User: The target is a stress responsive A/B barrel domain-containing protein from Verticillium.

Target sequence: MTINRITLFKIAKDEDRATLLGFYKTMQQTALKDGKPYILGVKAGVAAPNPRDQGYTVAVQSTFASTEDMAFYDNECAGHAKLKAFVKTVHEGAMMVYFENALE

Starting nanobody, numbered sequentially: QVQLQESGGGLVQAGGSLRLSCAASGSTYILLFMGWYRQAPGKEREFVAGILRDGSTMYADSVKGRFTISRDNDTVYLQMNSLKPEDTAVYYCAALVDDDDWWSPGKVYWGQGTQVTVSS

In silico complex, binder last:
Amino acid sequence: MTINRITLFKIAKDEDRATLLGFYKTMQQTALKDGKPYILGVKAGVAAPNPRDQGYTVAVQSTFASTEDMAFYDNECAGHAKLKAFVKTVHEGAMMVYFENALE
Amino acid sequence: QVQLQESGGGLVQAGGSLRLSCAASGSTYILLFMGWYRQAPGKEREFVAGILRDGSTMYADSVKGRFTISRDNDTVYLQMNSLKPEDTAVYYCAALVDDDDWWSPGKVYWGQGTQVTVSS
């Protein structure tokens, strides 16, 4: 059962949001585990402003084959480490949840 | 408490090269990341290049293949080749303190900036 991951960031400047999206644009193809791509999907965009957005300005949806692959993404993936270092210099808050689809 | 001093900026003709350096000093610190941002007049500051503690490098698309970042302890260098007028900006060194929590906002120190001007 695939793992669905939602990540949200509060990033105030347009250029910083564009740079973060640039990291995500190539993440699926350049993030490697044992020399092979392992991320099943990555979608990201600038959040459309709305009253319930709570200040989040970038949203990311990613999918993994297992919690083990997601743990590799967080703890060992060189591509993700670069993204994390950049985003930590510009974000004002972040959140992440992950889940298996409970609706079939 | 961390101080960053940039050097190496200046005026250069298009196609030329410059090498920027940034030395970090302070009483105590552990740096996860050091890097370069730039700001042209009337524009927002933008990421250029960065290097992590383990030596991994990252680059903005606009500079890939032309700029090379390197690090020796707490000094970071940016070799800028094939410079274009569009690279004209104030270049700022940035250092990110390692606080073991990437989910929280980072503590980032900034240098005073060094001017790079590329004439056509």

Reply: All structures and outcomes here are computed predictions, and none has been tested experimentally.

User: What does G106→T do in the nanobody's CDR3?

Reply: It makes a much poorer predicted binder. G106 forms a backbone-to-backbone hydrogen bond with target K88, whereas the threonine candidate has no reliable pose. That close approach may leave little room for a side chain.

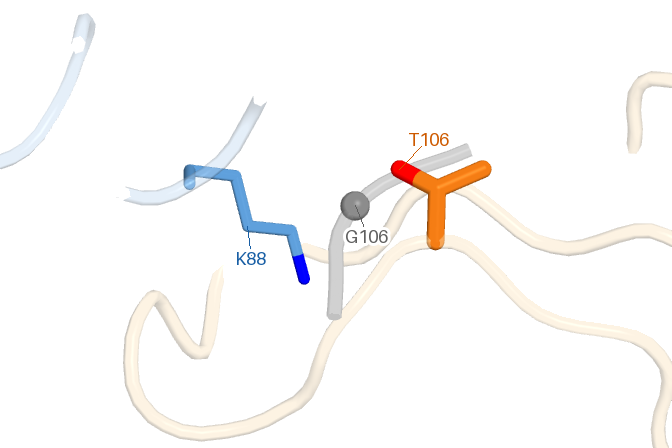
G106→T near target K88, with old side chains in gray, new ones in orange and target residues in blue. Throughout, dashed lines are the polar contacts of just the one model drawn; a bond that most other predictions lack is treated as absent in the text.

User: And D99→Q, in the same loop?

Reply: Predicted binding is reduced. D99 forms a salt bridge with target K88, and the candidate cannot be placed with confidence. Glutamine is polar but neutral, so the lost charge pairing is a likely cause.

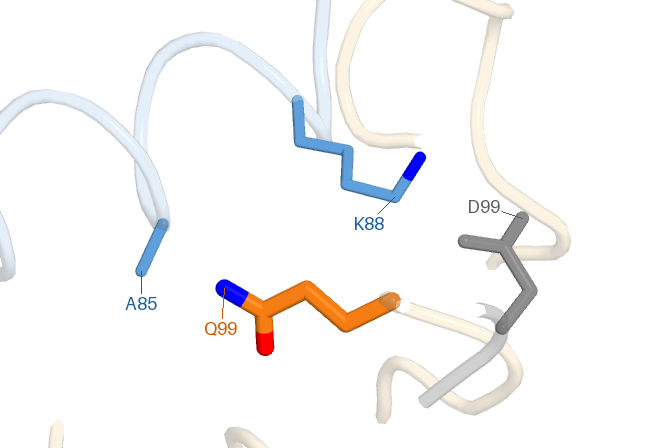
D99→Q laid onto the baseline pose, with target A85 and K88.

User: What about F33→Y + S104→M?

Reply: The modelled interface deteriorates sharply, leaving no dependable pose. In the baseline, F33 in CDR1 rests against target A85 and T89, while S104 in CDR3 hydrogen-bonds through backbone to K88 and H91. Both substitutions add bulk, and either could be responsible.

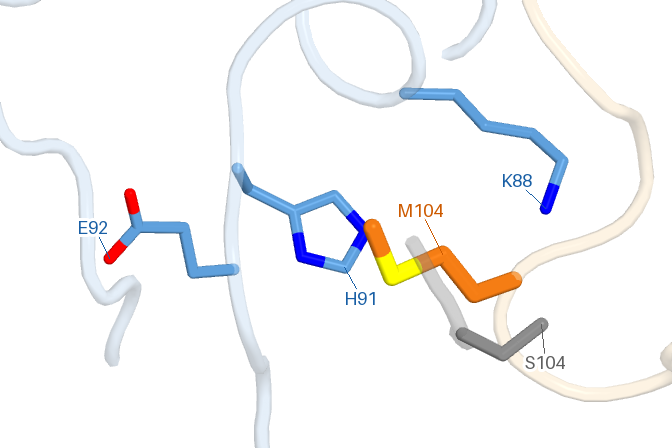
S104→M laid onto the baseline pose, with target K88, H91 and E92.

User: How does L96→F fare in CDR3?

Reply: It is computed to be strongly unfavorable. L96 lies against K88 and T89 on a target helix, and with phenylalanine the binding position becomes uncertain. The ring is also hydrophobic, but its shape may not fit.

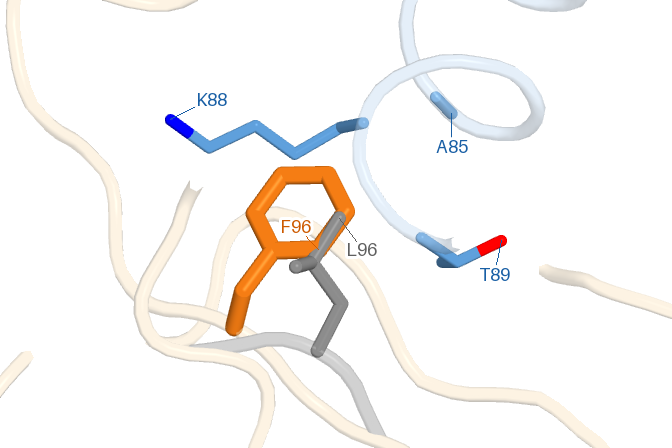
L96→F beside target A85, K88 and T89.

User: And L96→Q + S104→L?

Reply: This pair is expected to reduce affinity greatly. No trustworthy pose emerges. Glutamine puts a polar group where L96 meets target K88 and T89, and leucine enlarges S104 beside its hydrogen bonds to K88 and H91. Their effects cannot be separated.

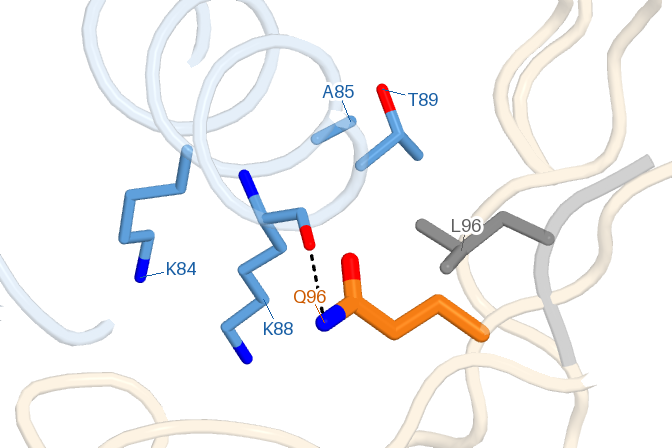
L96→Q with target K84, A85, K88 and T89.

User: What happens with W102→S + W103→Y in CDR3?

Reply: Predicted binding is greatly reduced. W102 contacts target F9, H80, K84 and V87 and has a backbone hydrogen bond with H91, while W103 covers strand residues T7, A94 and M96. The candidate has no convincing placement, perhaps because it gives up so much nonpolar surface at once.

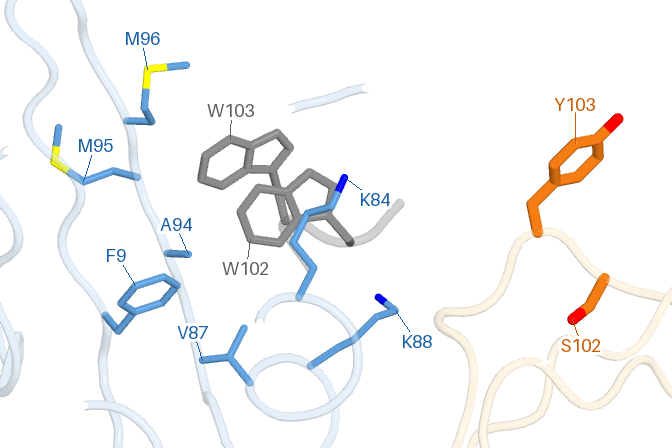
W102→S + W103→Y laid onto the baseline pose, with target F9, K84, V87, A94 and M96.

User: What about W102→E alone?

Reply: That is a better predicted binder, and it becomes the baseline. The tryptophan's contacts give way to a salt bridge with target K84, which plausibly outweighs the lost packing. So W102 is replaceable, and the previous candidate may have suffered from losing W103, from serine's lack of charge, or both.

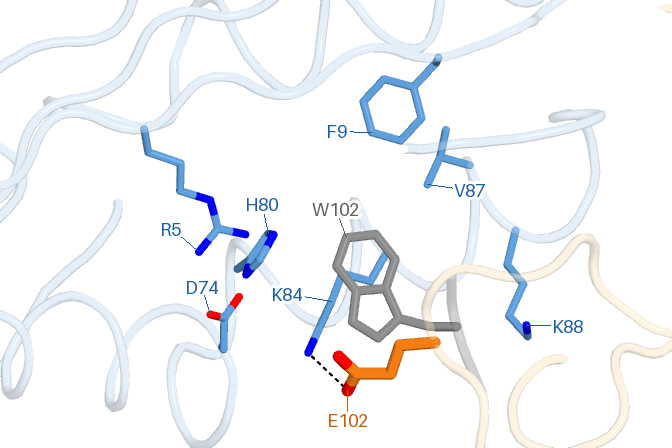
W102→E with target F9, D74, H80, K84 and V87.

User: How does L52→F in CDR2 compare with that baseline?

Reply: The modelled interface deteriorates badly. L52 now sits against target A81 and K82, but the phenylalanine candidate finds no reliable pose. A rigid ring may be too large for this spot on the helix.

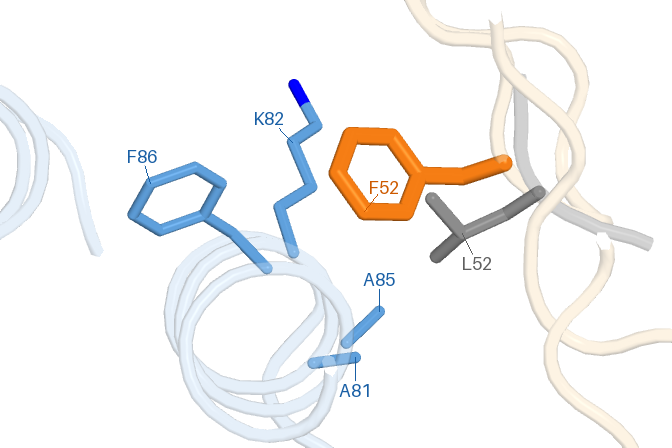
L52→F beside target A81, K82, A85 and F86.

User: And G106→L?

Reply: It is computed to be highly unfavorable. As with threonine, the pose is too uncertain to show whether the backbone bond to target K88 survives. Both results suggest a need for glycine's small size or flexibility.

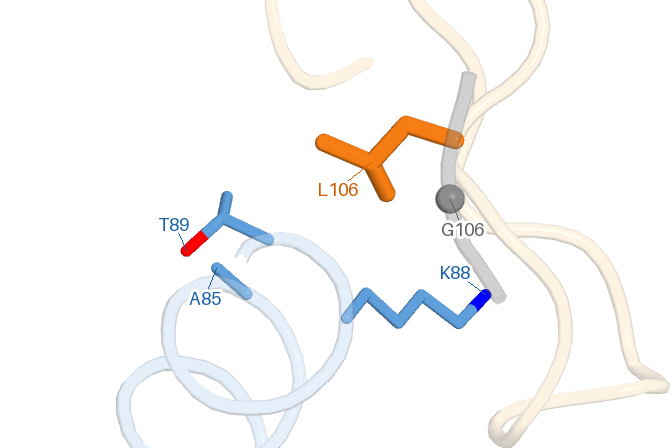
G106→L near target A85, K88 and T89.

User: What does S104→D do?

Reply: It gives a far poorer predicted binder, with no credible pose. Serine's hydrogen bonds to target K88 and H91 involve backbone. Although a lysine is nearby, aspartate may be too large or too costly to bury here.

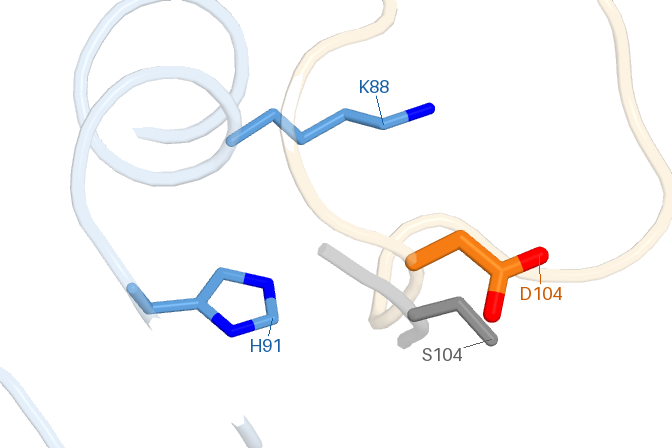
S104→D with target K88 and H91.

User: What about L52→N?

Reply: Predicted binding is steeply reduced. Asparagine is near leucine in size but polar, and the candidate has no dependable placement against target A81 and K82. Taken with phenylalanine, this suggests that both shape and nonpolar character matter.

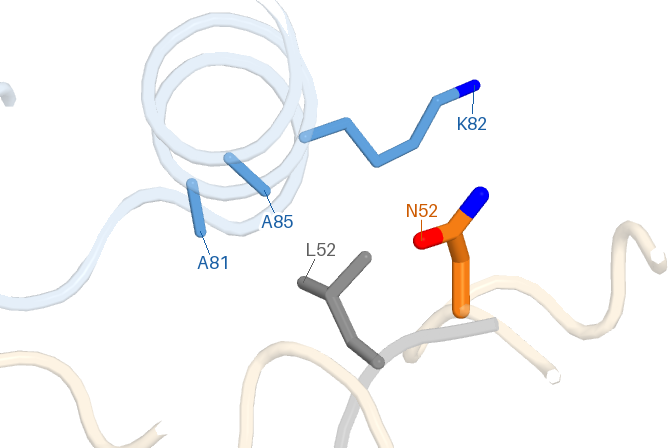
L52→N beside target A81, K82 and A85.

User: And Y29→S + M58→F, in CDR1 and CDR2?

Reply: Predicted binding is essentially unchanged, so the baseline stays. Neither tyrosine nor serine at 29 touches the target consistently. F58 keeps methionine's contacts with target F23 and K82, suggesting room for either hydrophobic side chain. Binder W103 also gains a contact with target M95, without a net benefit.

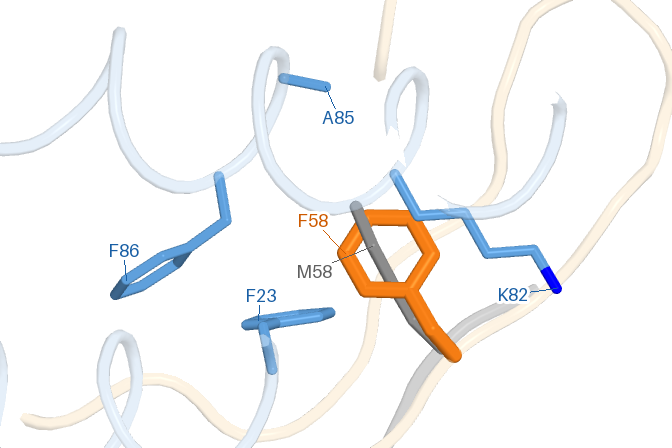
M58→F with target F23, K82, A85 and F86.

User: How about Y29→S + K107→T?

Reply: This pair is expected to enhance affinity, and both substitutions enter the baseline. Neither position, 29 in CDR1 or 107 in CDR3, holds a lasting target contact before or after, so contacts do not explain the gain. Neither substitution is tried alone, leaving the credit unassigned.

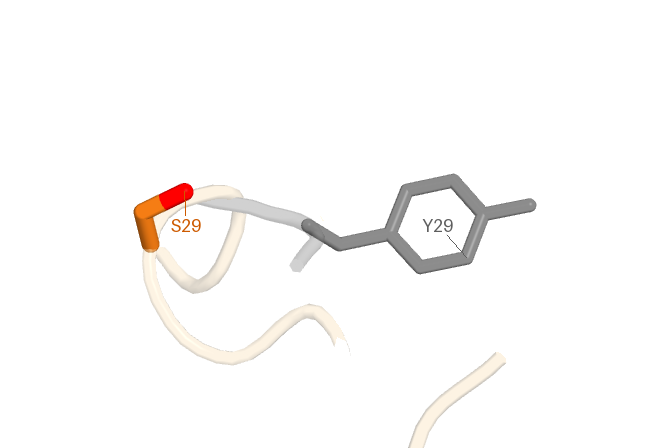
Y29→S with the old binder laid onto the new pose and no target residue close enough to draw.

User: What does L96→I do?

Reply: The modelled interface deteriorates severely. In this baseline L96 touches target A85, K88 and T89, and isoleucine leaves the pose unresolved. It only moves a branch closer to the backbone, so the site seems to depend on leucine's exact shape.

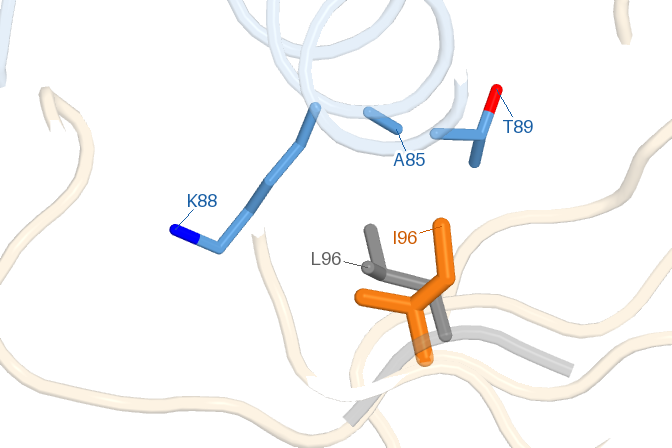
L96→I beside target A85, K88 and T89.

User: And F33→M?

Reply: Predicted binding is improved, and M33 is carried forward. Phenylalanine touches target A85 and T89, while methionine touches only A85. A slimmer, flexible chain may let its neighbors settle better, though the contacts alone do not account for the improvement.

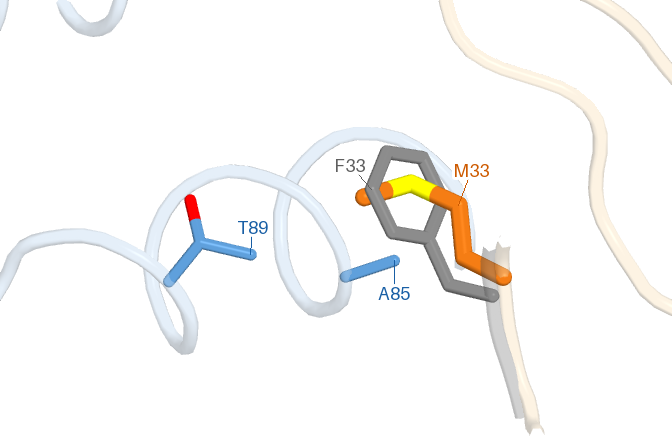
F33→M with target A85 and T89.

User: What about T57→E + P105→H, in CDR2 and CDR3?

Reply: Together they are computed to be unfavorable. T57 has a backbone hydrogen bond with target K82, which E57 only grazes despite its opposite charge. P105 lies against target H91 and E92; histidine keeps the H91 contact and hydrogen-bonds to its backbone, but loses E92. Either those losses or the removal of proline's rigidity could be the cause.

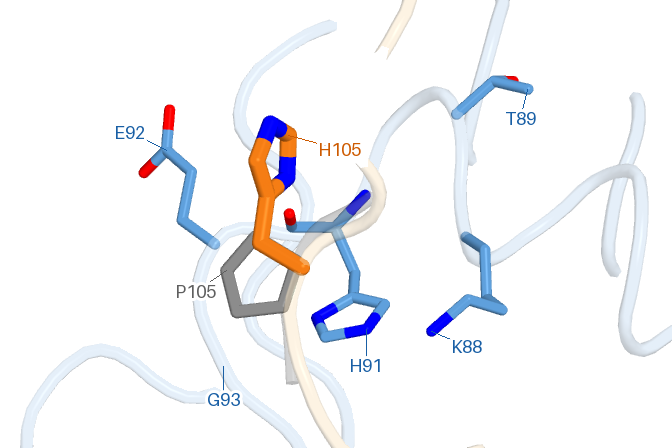
P105→H with target K88, T89, H91, E92 and G93.

User: And D101→T + G106→N?

Reply: That candidate is a much poorer predicted binder and cannot be positioned reliably. Both original CDR3 residues hydrogen-bond to target K88 through backbone. Losing G106 fits the earlier results there, but D101→T may also contribute.

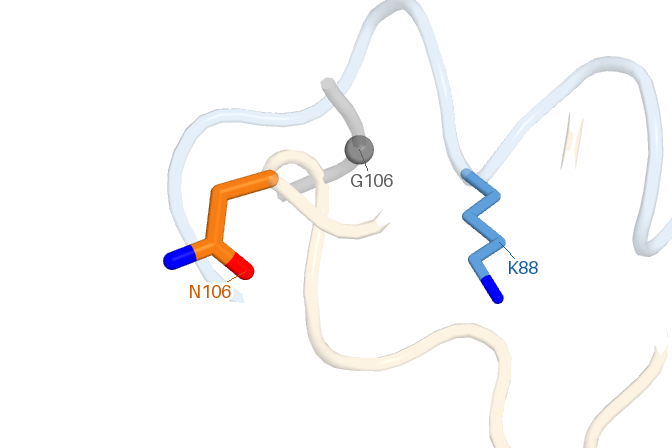
G106→N near target K88.

User: Which design comes out best overall?

Reply: The baseline carrying Y29→S + F33→M + W102→E + K107→T. It is a far better predicted binder than the start, and its interface is modelled with confidence.

Its sequence is: QVQLQESGGGLVQAGGSLRLSCAASGSTSILLMMGWYRQAPGKEREFVAGILRDGSTMYADSVKGRFTISRDNDTVYLQMNSLKPEDTAVYYCAALVDDDDEWSPGTVYWGQGTQVTVSS

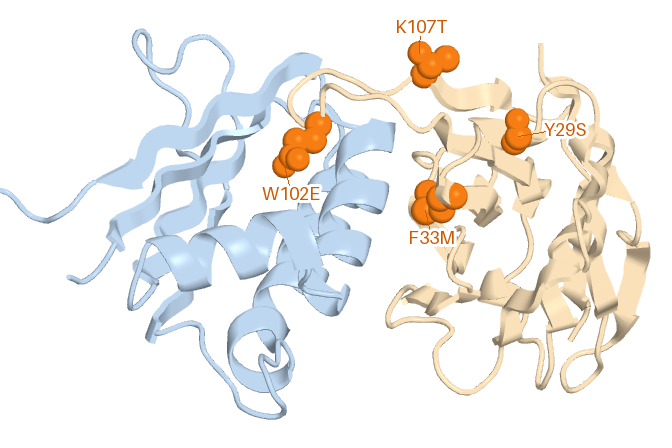
The final complex, with the target pale blue, the binder pale orange and the side chains that differ from the start as orange spheres.

User: What does this target want from a binder?

Reply: The predictions favor a close fit along the target helix from A81 to T89, centered on K88. They favor acidic side chains at binder 99 and 102, pairing with target K88 and K84, even though E102 also lies near target D74. Binder D101, S104 and G106 add hydrogen bonds to K88, with glycine preferred at 106 and a small serine at 104.

For nonpolar contact, the models prefer leucine at binder 52 and 96 and methionine over phenylalanine at 33, while 58 appears to accept methionine or phenylalanine. Binder W103 covers the target strands, with T57 on K82 and P105 on H91 and E92, though these three are only changed in pairs. In the framework, Y37 hydrogen-bonds to target T89 and F47 meets T19 and F86, but neither is varied.

The predictions argue against a side chain at binder 106, extra bulk or charge at 104, neutralizing 99, and reshaping either leucine, even as subtly as L96→I.